# Mutating a minibinder against a Flavobacteriaceae T9SS type A sorting domain-containing protein

Target sequence: MKILYLTAFLLVSLWSYGQEKPTAETGPSQEIPNFKLYPNPAYSDVVYITSDYNDTKIITVYDVLGEVVLRDRISTNSLNISRLVPGVYVLQVKERHKSMTRKLVVK

Starting binder (76 residues): MKKKEYYYYYDQYLKKFLKYIILLRRKGKGKAKYQEKLLEFLDYFDDDEYENMDPEEFEKIFEKLEKEMEEFIKKA

Computed backbone of the complex, before any changes:
Amino acid sequence: MKILYLTAFLLVSLWSYGQEKPTAETGPSQEIPNFKLYPNPAYSDVVYITSDYNDTKIITVYDVLGEVVLRDRISTNSLNISRLVPGVYVLQVKERHKSMTRKLVVK
Amino acid sequence: MKKKEYYYYYDQYLKKFLKYIILLRRKGKGKAKYQEKLLEFLDYFDDDEYENMDPEEFEKIFEKLEKEMEEFIKKA
Repeated sequence: MKILYLTAFLLVSLWSYGQEKPTAETGPSQEIPNFKLYPNPAYSDVVYITSDYNDTKIITVYDVLGEVVLRDRISTNSLNISRLVPGVYVLQVKERHKSMTRKLVVK
Repeated sequence: MKKKEYYYYYDQYLKKFLKYIILLRRKGKGKAKYQEKLLEFLDYFDDDEYENMDPEEFEKIFEKLEKEMEEFIKKA
């Protein structure tokens, strides 16, 4: 697996000649365009999640052991994180059948 | 590394990490003894450090995390 992972990482770079190499335009982007999560670290009860779509987002936050600790659907740009204790989390956002994953640090 | 290249691979890395920890949890194998190691790998990839990130060092850490996750899964 490590050779596959390293090889896949390097081969993704090499095989990018055959894949859609522009990050924004030509492939079906799995990425949410112009995705932003702020502030990170988060010091208060709210973080903001924005994108070029500015559409309804499904948010799932996991702790580092894979437990879902927050699930929300937002039609604004504000995510209430008041129930999260300080720690490091993995945040997954889905919008219009695309997704973005980020580390969220709550202080 | 360049900003857009970093965040593209950072997102791919985190999606893979998330897949592994979800799988471990579903199998009842998410043990607290790995929490500090997993946090260590997450802490390496901060938003602020992409300009100073060496691509070879990035690959080594990526490889190390995957190797440790594979070993954990193999024991399952």

All structures here were modeled rather than measured, so every effect on binding is a prediction.

## Design 1: F17Y, L18V, E66K

Set against the starting binder, the F17Y, L18V, E66K variant was predicted to bind worse. In helix 1, Tyr17 kept phenylalanine's contact with target Val90 and added a hydrogen bond to the Val64 backbone. The shorter Val18 still met target Tyr62 and Val90 but no longer reached Gln92, a possible cost. Position 66, in helix 3, stayed off the interface. The starting binder remained the current lead.

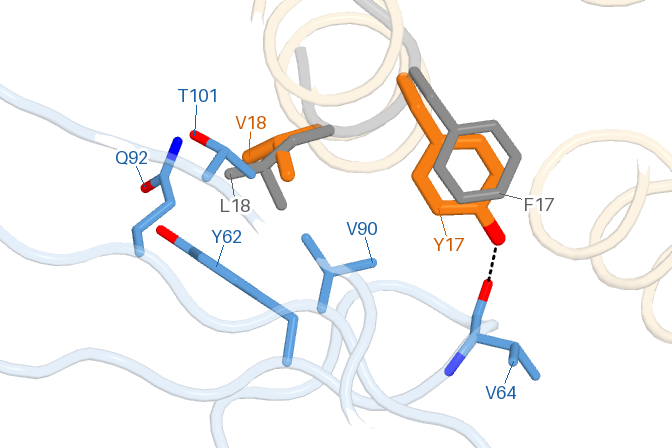
L18V and F17Y near Tyr62, Val64, Val90 and Gln92, with old side chains gray, new ones orange and target residues blue. Each close-up shows one of several predicted models, with close polar atoms joined by dashes; some don't hold up in repeat predictions, and the text doesn't count them.

## Design 2: Y9V, D11H, D46W

Carrying Y9V, D11H and D46W, the binder formed a much weaker predicted interaction than the current lead. Asp11 in helix 1 had hydrogen-bonded to the target's Thr101 backbone and paired with Arg102. Histidine only rested against Met100 and Thr101, and the missing polar bonds may have hurt. The binder shifted, with loop residue Trp46 lying on target Lys103 and position 9 still unengaged.

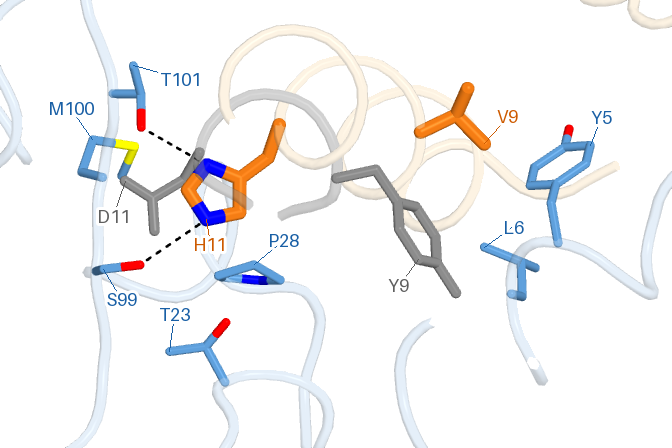
D11H and Y9V, with target residues including Ser99, Met100 and Thr101.

## Design 3: Q35D, L39W

Given Q35D and L39W, the binder was expected to bind far worse. Both original helix 2 residues had leaned on target Val64. In the altered pose, Asp35 only grazed it, and Trp39 touched Val88 alone. A carboxylate and a bulky ring probably suited these valines poorly.

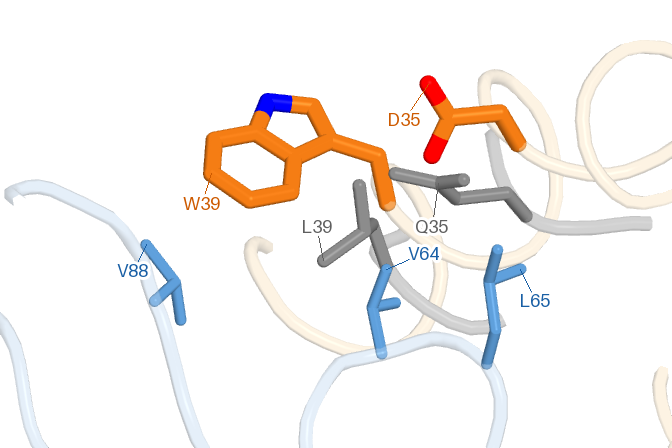
L39W and Q35D beside target Val64, Leu65 and Val88.

## Design 4: F17Y, D47E

Upon F17Y and D47E, the complex was predicted to form more readily. Tyr17 covered target Val90 as phenylalanine had. Loop residue Glu47 brushed target Asn40 as before, and now Arg102 too. Elsewhere, binder Leu38 gained contact with target Val64, Asp43 formed a salt bridge with Lys103, and Leu42 traded its backbone hydrogen bond to that lysine for packing. Closer engagement of helix 2 may explain the gain. Both mutations were carried into the current lead.

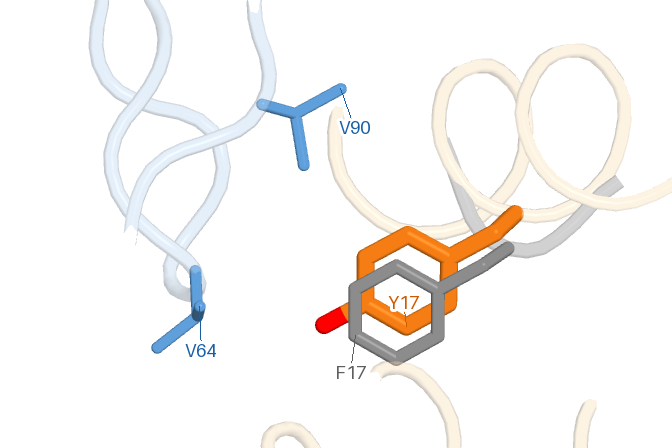
F17Y with target Val64 and Val90.

## Design 5: D11N, P55E

It seemed that D11N and P55E left predicted affinity about where it was. Asn11 kept the target Met100 contact and Thr101 backbone bond, exchanging the Arg102 salt bridge for a hydrogen bond to Glu31. Position 55 in helix 3 stayed clear of the target. The pose moved and binder Lys15 left target Ser99, so neither that contact nor the salt bridge appeared indispensable here. The mutations were not kept.

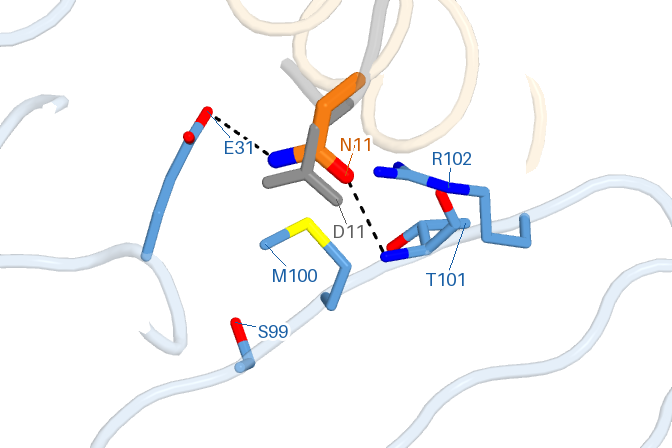
D11N among target Glu31, Met100, Thr101 and Arg102.

## Design 6: I21W, E47F, P55V

Logged I21W, E47F and P55V. Predicted affinity: sharply worsened. No reliable binding arrangement emerged, leaving the new contacts unknown. Ile21 in helix 1 had fitted against target Val64 and Gly66, where tryptophan may have been too large, though the other two mutations could also have contributed.

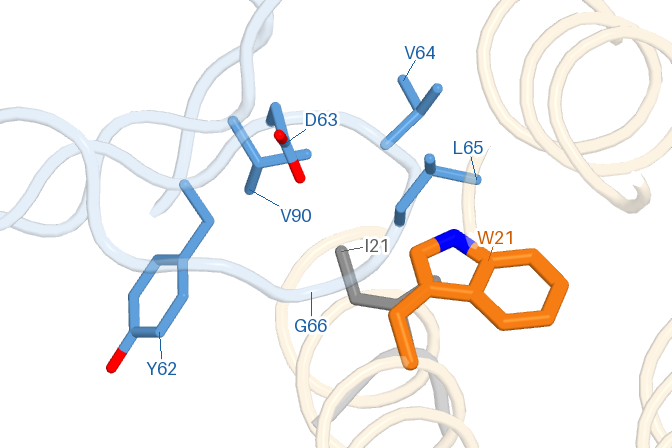
I21W laid onto the earlier design's pose, near target Val64, Leu65 and Gly66.

## Design 7: I21V, K31A, P55L

Compared with the current lead, the I21V, K31A, P55L variant showed far inferior modeled binding. Val21 kept target Gly66 but met Leu65 instead of Val64. Loop residue Ala31 settled on Leu65, which lysine had only skimmed, and Leu55 made no lasting contact. As the binder moved, its Asp11 lost target Met100 and Arg102. Isoleucine's extra carbon may have helped seat the helix.

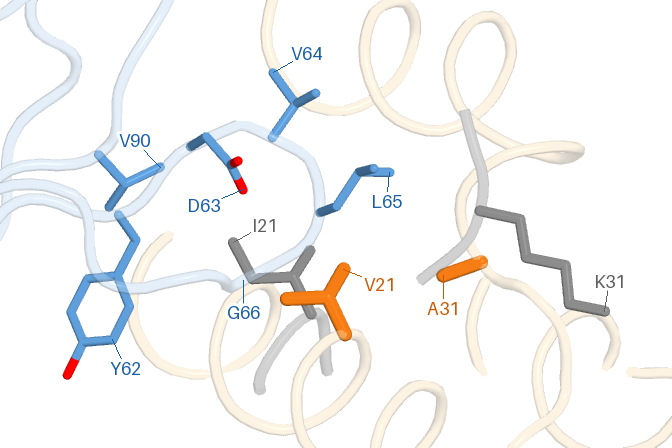
I21V and K31A around target Val64, Leu65 and Gly66.

## Design 8: I21H, R25N, Q35Y

With I21H, R25N and Q35Y, the predicted interaction was much weaker, and its geometry was uncertain. The replaced residues had all held one target loop: Ile21 and Gln35 at Val64, and Arg25 at Gly66 and Glu67. Histidine is more polar than isoleucine, and neutral asparagine cannot supply arginine's salt bridge to Glu67, so several supports may have failed together.

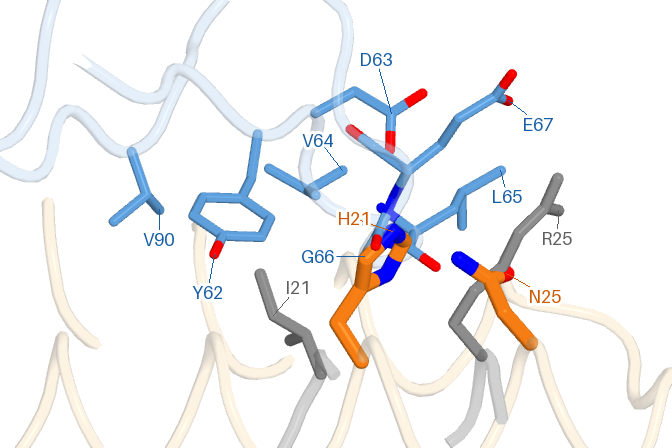
I21H and R25N laid onto the earlier design's pose, beside target Val64, Gly66 and Glu67.

## Design 9: D11S, R25V, E59Q

The models indicated that a binder given D11S, R25V and E59Q would bind far worse. Ser11 retained only the bond to the target's Thr101 backbone. Val25, short and uncharged, lost arginine's hold on target Gly66 and Glu67, while position 59 in helix 3 remained unengaged. The pose shifted, plausibly because both ends of helix 1's contact surface had loosened.

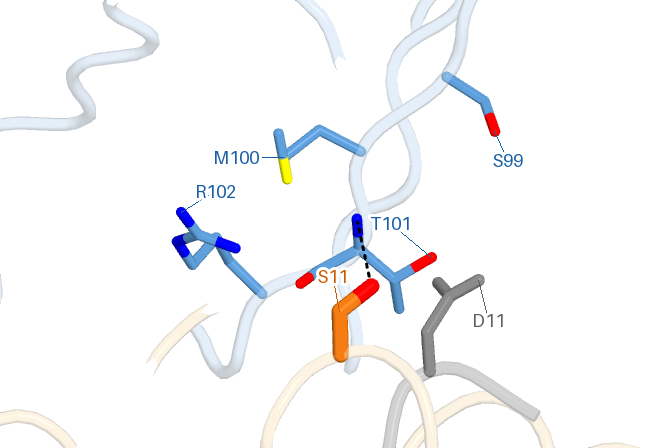
D11S with target Met100, Thr101 and Arg102.

## Design 10: K15R, L18K

After K15R and L18K, the modeled complex formed less readily. In a shifted pose, Arg15 kept both kinds of hydrogen bond to target Ser99 but lost the packing. Lys18 still lay on target Tyr62 and Val90 and now hydrogen-bonded to Gln92. That bond may not have repaid the cost of putting a charge on a largely nonpolar patch.

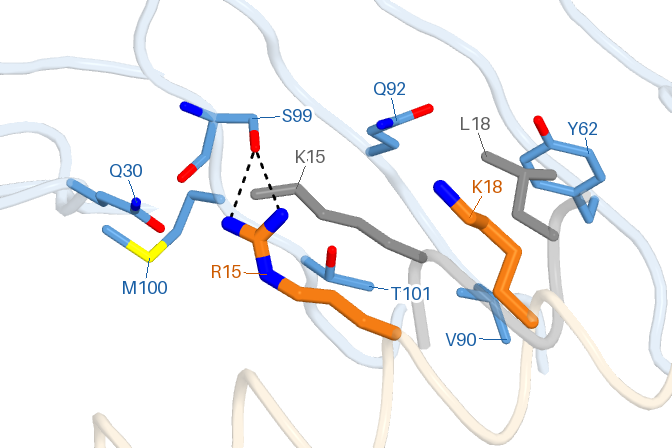
K15R and L18K near target Tyr62, Val90, Gln92 and Ser99.

## Design 11: K4F, D43N

K4F and D43N appeared to leave predicted affinity lower. Lys4 in helix 1 had grazed target Ala24, whereas Phe4 found no stable partner. In helix 2, Asn43 replaced the salt bridge to target Lys103 with a hydrogen bond. The binder moved, and its Ile21 and Leu38 both left target Val64, which may have mattered more than either local change.

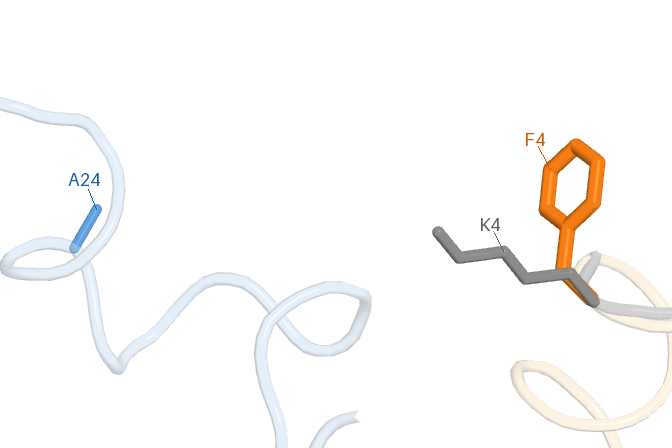
K4F with target Ala24.

## Design 12: L14R, R25K

Logged L14R and R25K. Computed affinity: greatly worsened. Leu14 in helix 1 had rested on target Thr101 and Arg102. Arg14 lost Thr101 and brought its positive charge close to Arg102, making repulsion a likely cause. Lys25 preserved the salt bridge to target Glu67 but not the Gly66 contact, and the pose changed.

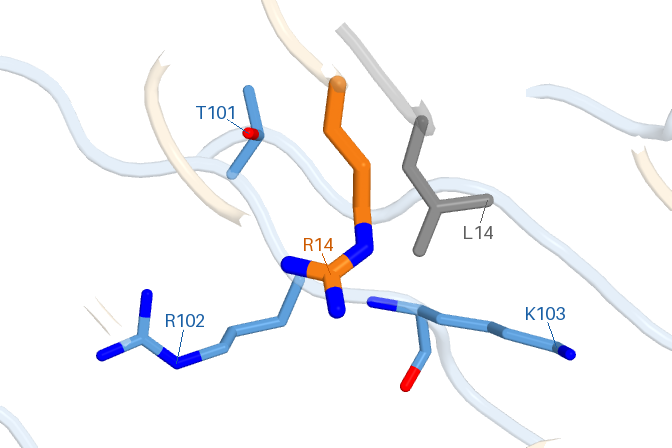
L14R beside target Thr101, Arg102 and Lys103.

## Design 13: K15S, G30D

Set against the current lead, the K15S, G30D variant was predicted to bind far worse. The complex could not be modeled with confidence. Serine was probably too short to reproduce lysine's bonds to target Ser99, but design 5 had tolerated losing them. Replacing flexible Gly30, at the fringe of target Leu65, may also have strained the binder's loop.

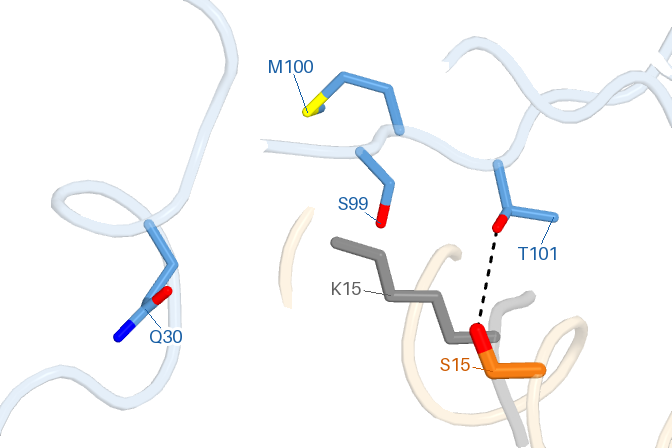
K15S near target Ser99, Met100 and Thr101.

## Design 14: I22Y, A32L

Carrying I22Y and A32L, the binder made a much weaker modeled interaction. Ile22 in helix 1 had touched target Tyr62, but the larger Tyr22 held no consistent contact. Leu32 in helix 2 only skimmed target Leu65, as alanine had. The added bulk may have displaced the binder, whose Asp11 also lost its salt bridge to target Arg102.

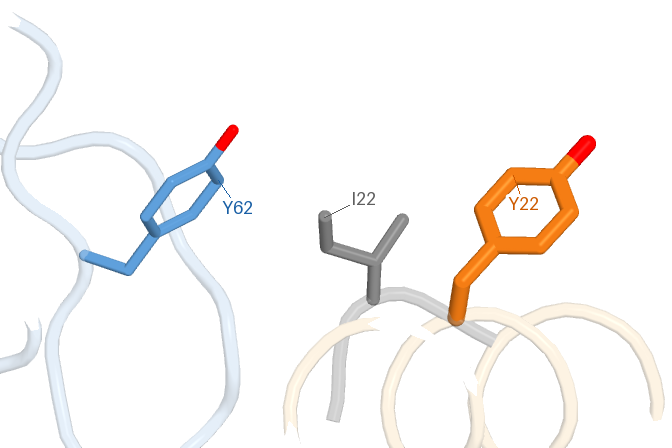
I22Y with target Tyr62.

## Design 15: E5L, E59D

Given E5L and E59D, the binder was expected to bind worse. Neither position, in helices 1 and 3, held the target before or after. The pose nevertheless shifted, taking binder Ile21 and Gln35 off target Val64 and separating Asp11 from Arg102. The contacts did not reveal why these mutations had that effect.

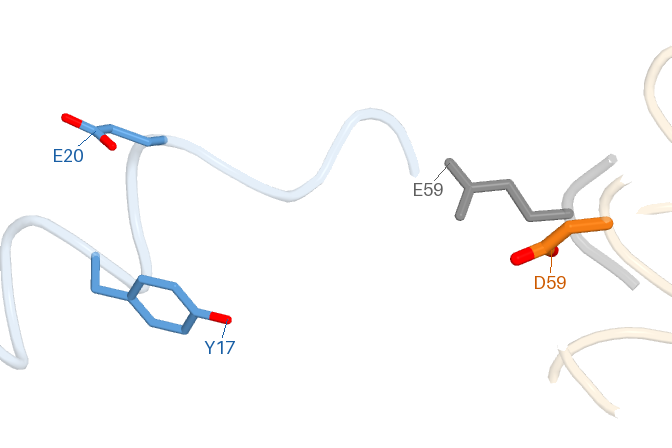
E59D, with target Tyr17 and Glu20 drawn.

## Design 16: Y9W, L38P, L42Y

Upon Y9W, L38P and L42Y, the complex was predicted to form far less readily, and no dependable pose was obtained. Tyr9 had been off the interface, but Leu38 had covered target Val64 and Leu65, and Leu42 had covered Val88, Val90 and Lys103. Proline probably disrupted helix 2, and tyrosine may have crowded the valines.

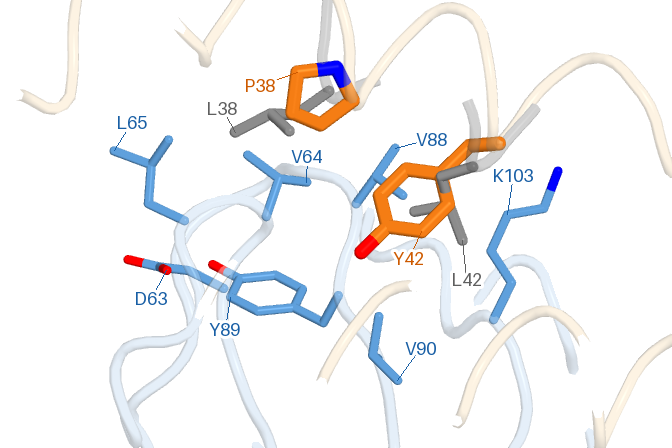
L42Y and L38P near target Val64, Leu65, Val88, Val90 and Lys103.

## Design 17: Y9L, E56W

It seemed that Y9L and E56W left computed affinity much lower. Neither site, in helices 1 and 3, engaged the target with either side chain. Yet the binder moved, and its Ile21, Ile22 and Arg25 lost packing on target Val64, Tyr62 and Glu67, respectively. An indirect effect on the helical bundle was possible, but the contacts offered no direct explanation.

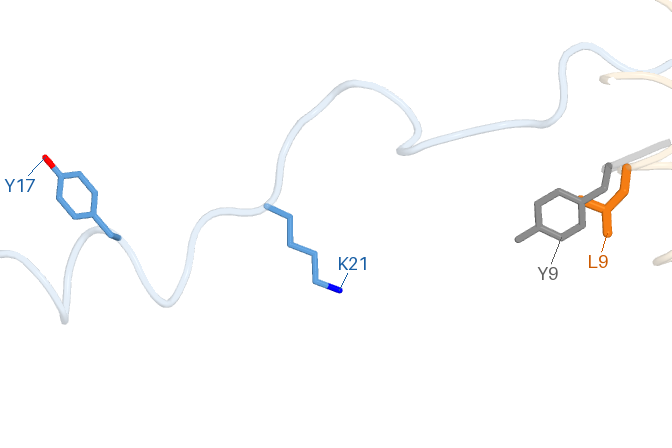
Y9L, with target Tyr17 and Lys21 drawn.

## Design 18: Y7F, D43N, P55E

Logged Y7F, D43N and P55E. Predicted affinity: improved. Phe7 in helix 1 grazed target Arg102 as tyrosine had, and Glu55 stayed off the interface. Asn43 hydrogen-bonded to target Lys103, while the pose adjusted and binder Asp46 took over the salt bridge. Giving that lysine both partners may have helped. However, D43N and P55E had each appeared in designs that brought no gain, so no single mutation could be credited. All three entered the current lead.

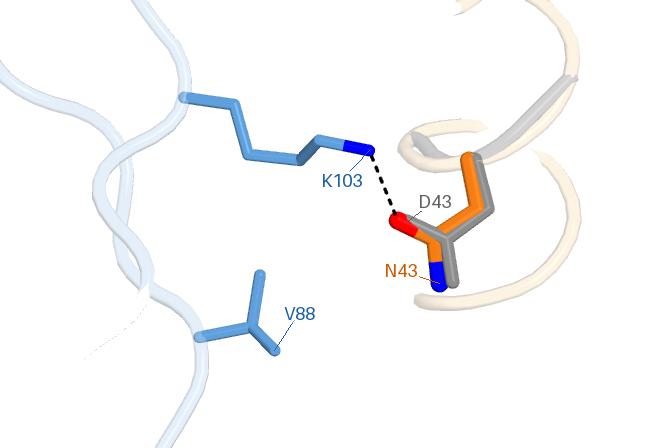
D43N near target Val88 and Lys103, with the old binder laid onto the new pose.

## Design 19: D11N, K31L

Against the current lead, the D11N, K31L variant showed far inferior predicted binding. Asn11 kept target Met100 and the Thr101 backbone bond but lost the Arg102 salt bridge, this time without the Glu31 bond seen in design 5. Leu31 only brushed target Leu65, like lysine before it. Binder Lys15 also loosened from target Ser99, and Leu18 left Gln92. These uncompensated losses may explain why D11N fared worse in this setting.

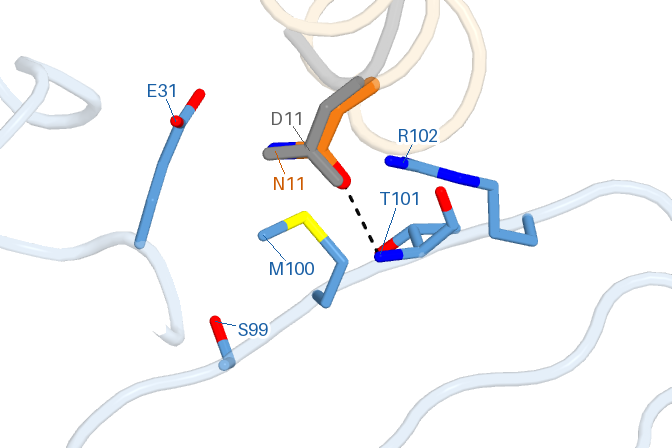
D11N with target Glu31, Met100, Thr101 and Arg102.

## The best design: Y7F, F17Y, D43N, D47E, P55E

Design 18 was the best overall, with a confidently modeled interface and far better predicted binding than the starting binder.

Final sequence: MKKKEYFYYYDQYLKKYLKYIILLRRKGKGKAKYQEKLLEFLNYFDEDEYENMDEEEFEKIFEKLEKEMEEFIKKA

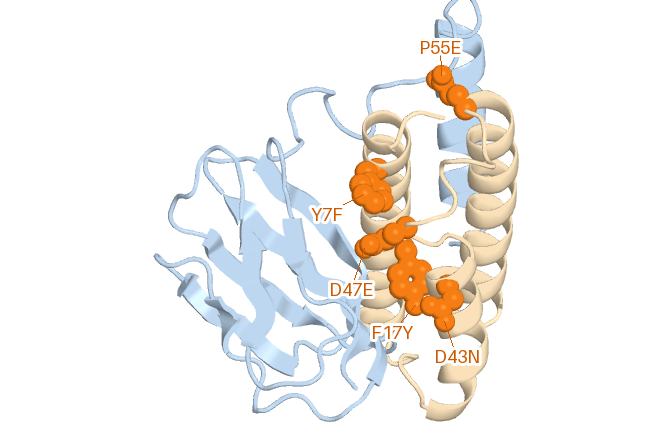
The whole final complex, with the target pale blue, the binder pale orange and side chains that differ from the start as orange spheres.

## What the target wants from a binder

The predictions favored medium-sized nonpolar side chains over the target's Tyr62, Val64, Val88 and Val90. Binder Leu18, Ile21 and Ile22 in helix 1 and Leu38, Leu39 and Leu42 in helix 2 supplied them, joined by the Tyr17 ring on Val90 and Gln35 on Val64.

Around that patch, the models favored complementary polar groups: binder Asp11 for the target's Thr101 backbone and Arg102, Lys15 for Ser99, Arg25 for Glu67, and Asn43 with Asp46 for Lys103. Asparagine at position 11 was tolerated in only one of two settings. Uncharged Leu14 suited the spot beside target Arg102.

The predictions argued against large aromatics at binder positions 21, 22, 39 and 42, shorter side chains at 18, 21 and 25, positive charge at 14 or 18, and proline within helix 2. Even mutations away from the interface could unsettle the pose. Because every design combined mutations, these preferences remained inferences about individual positions.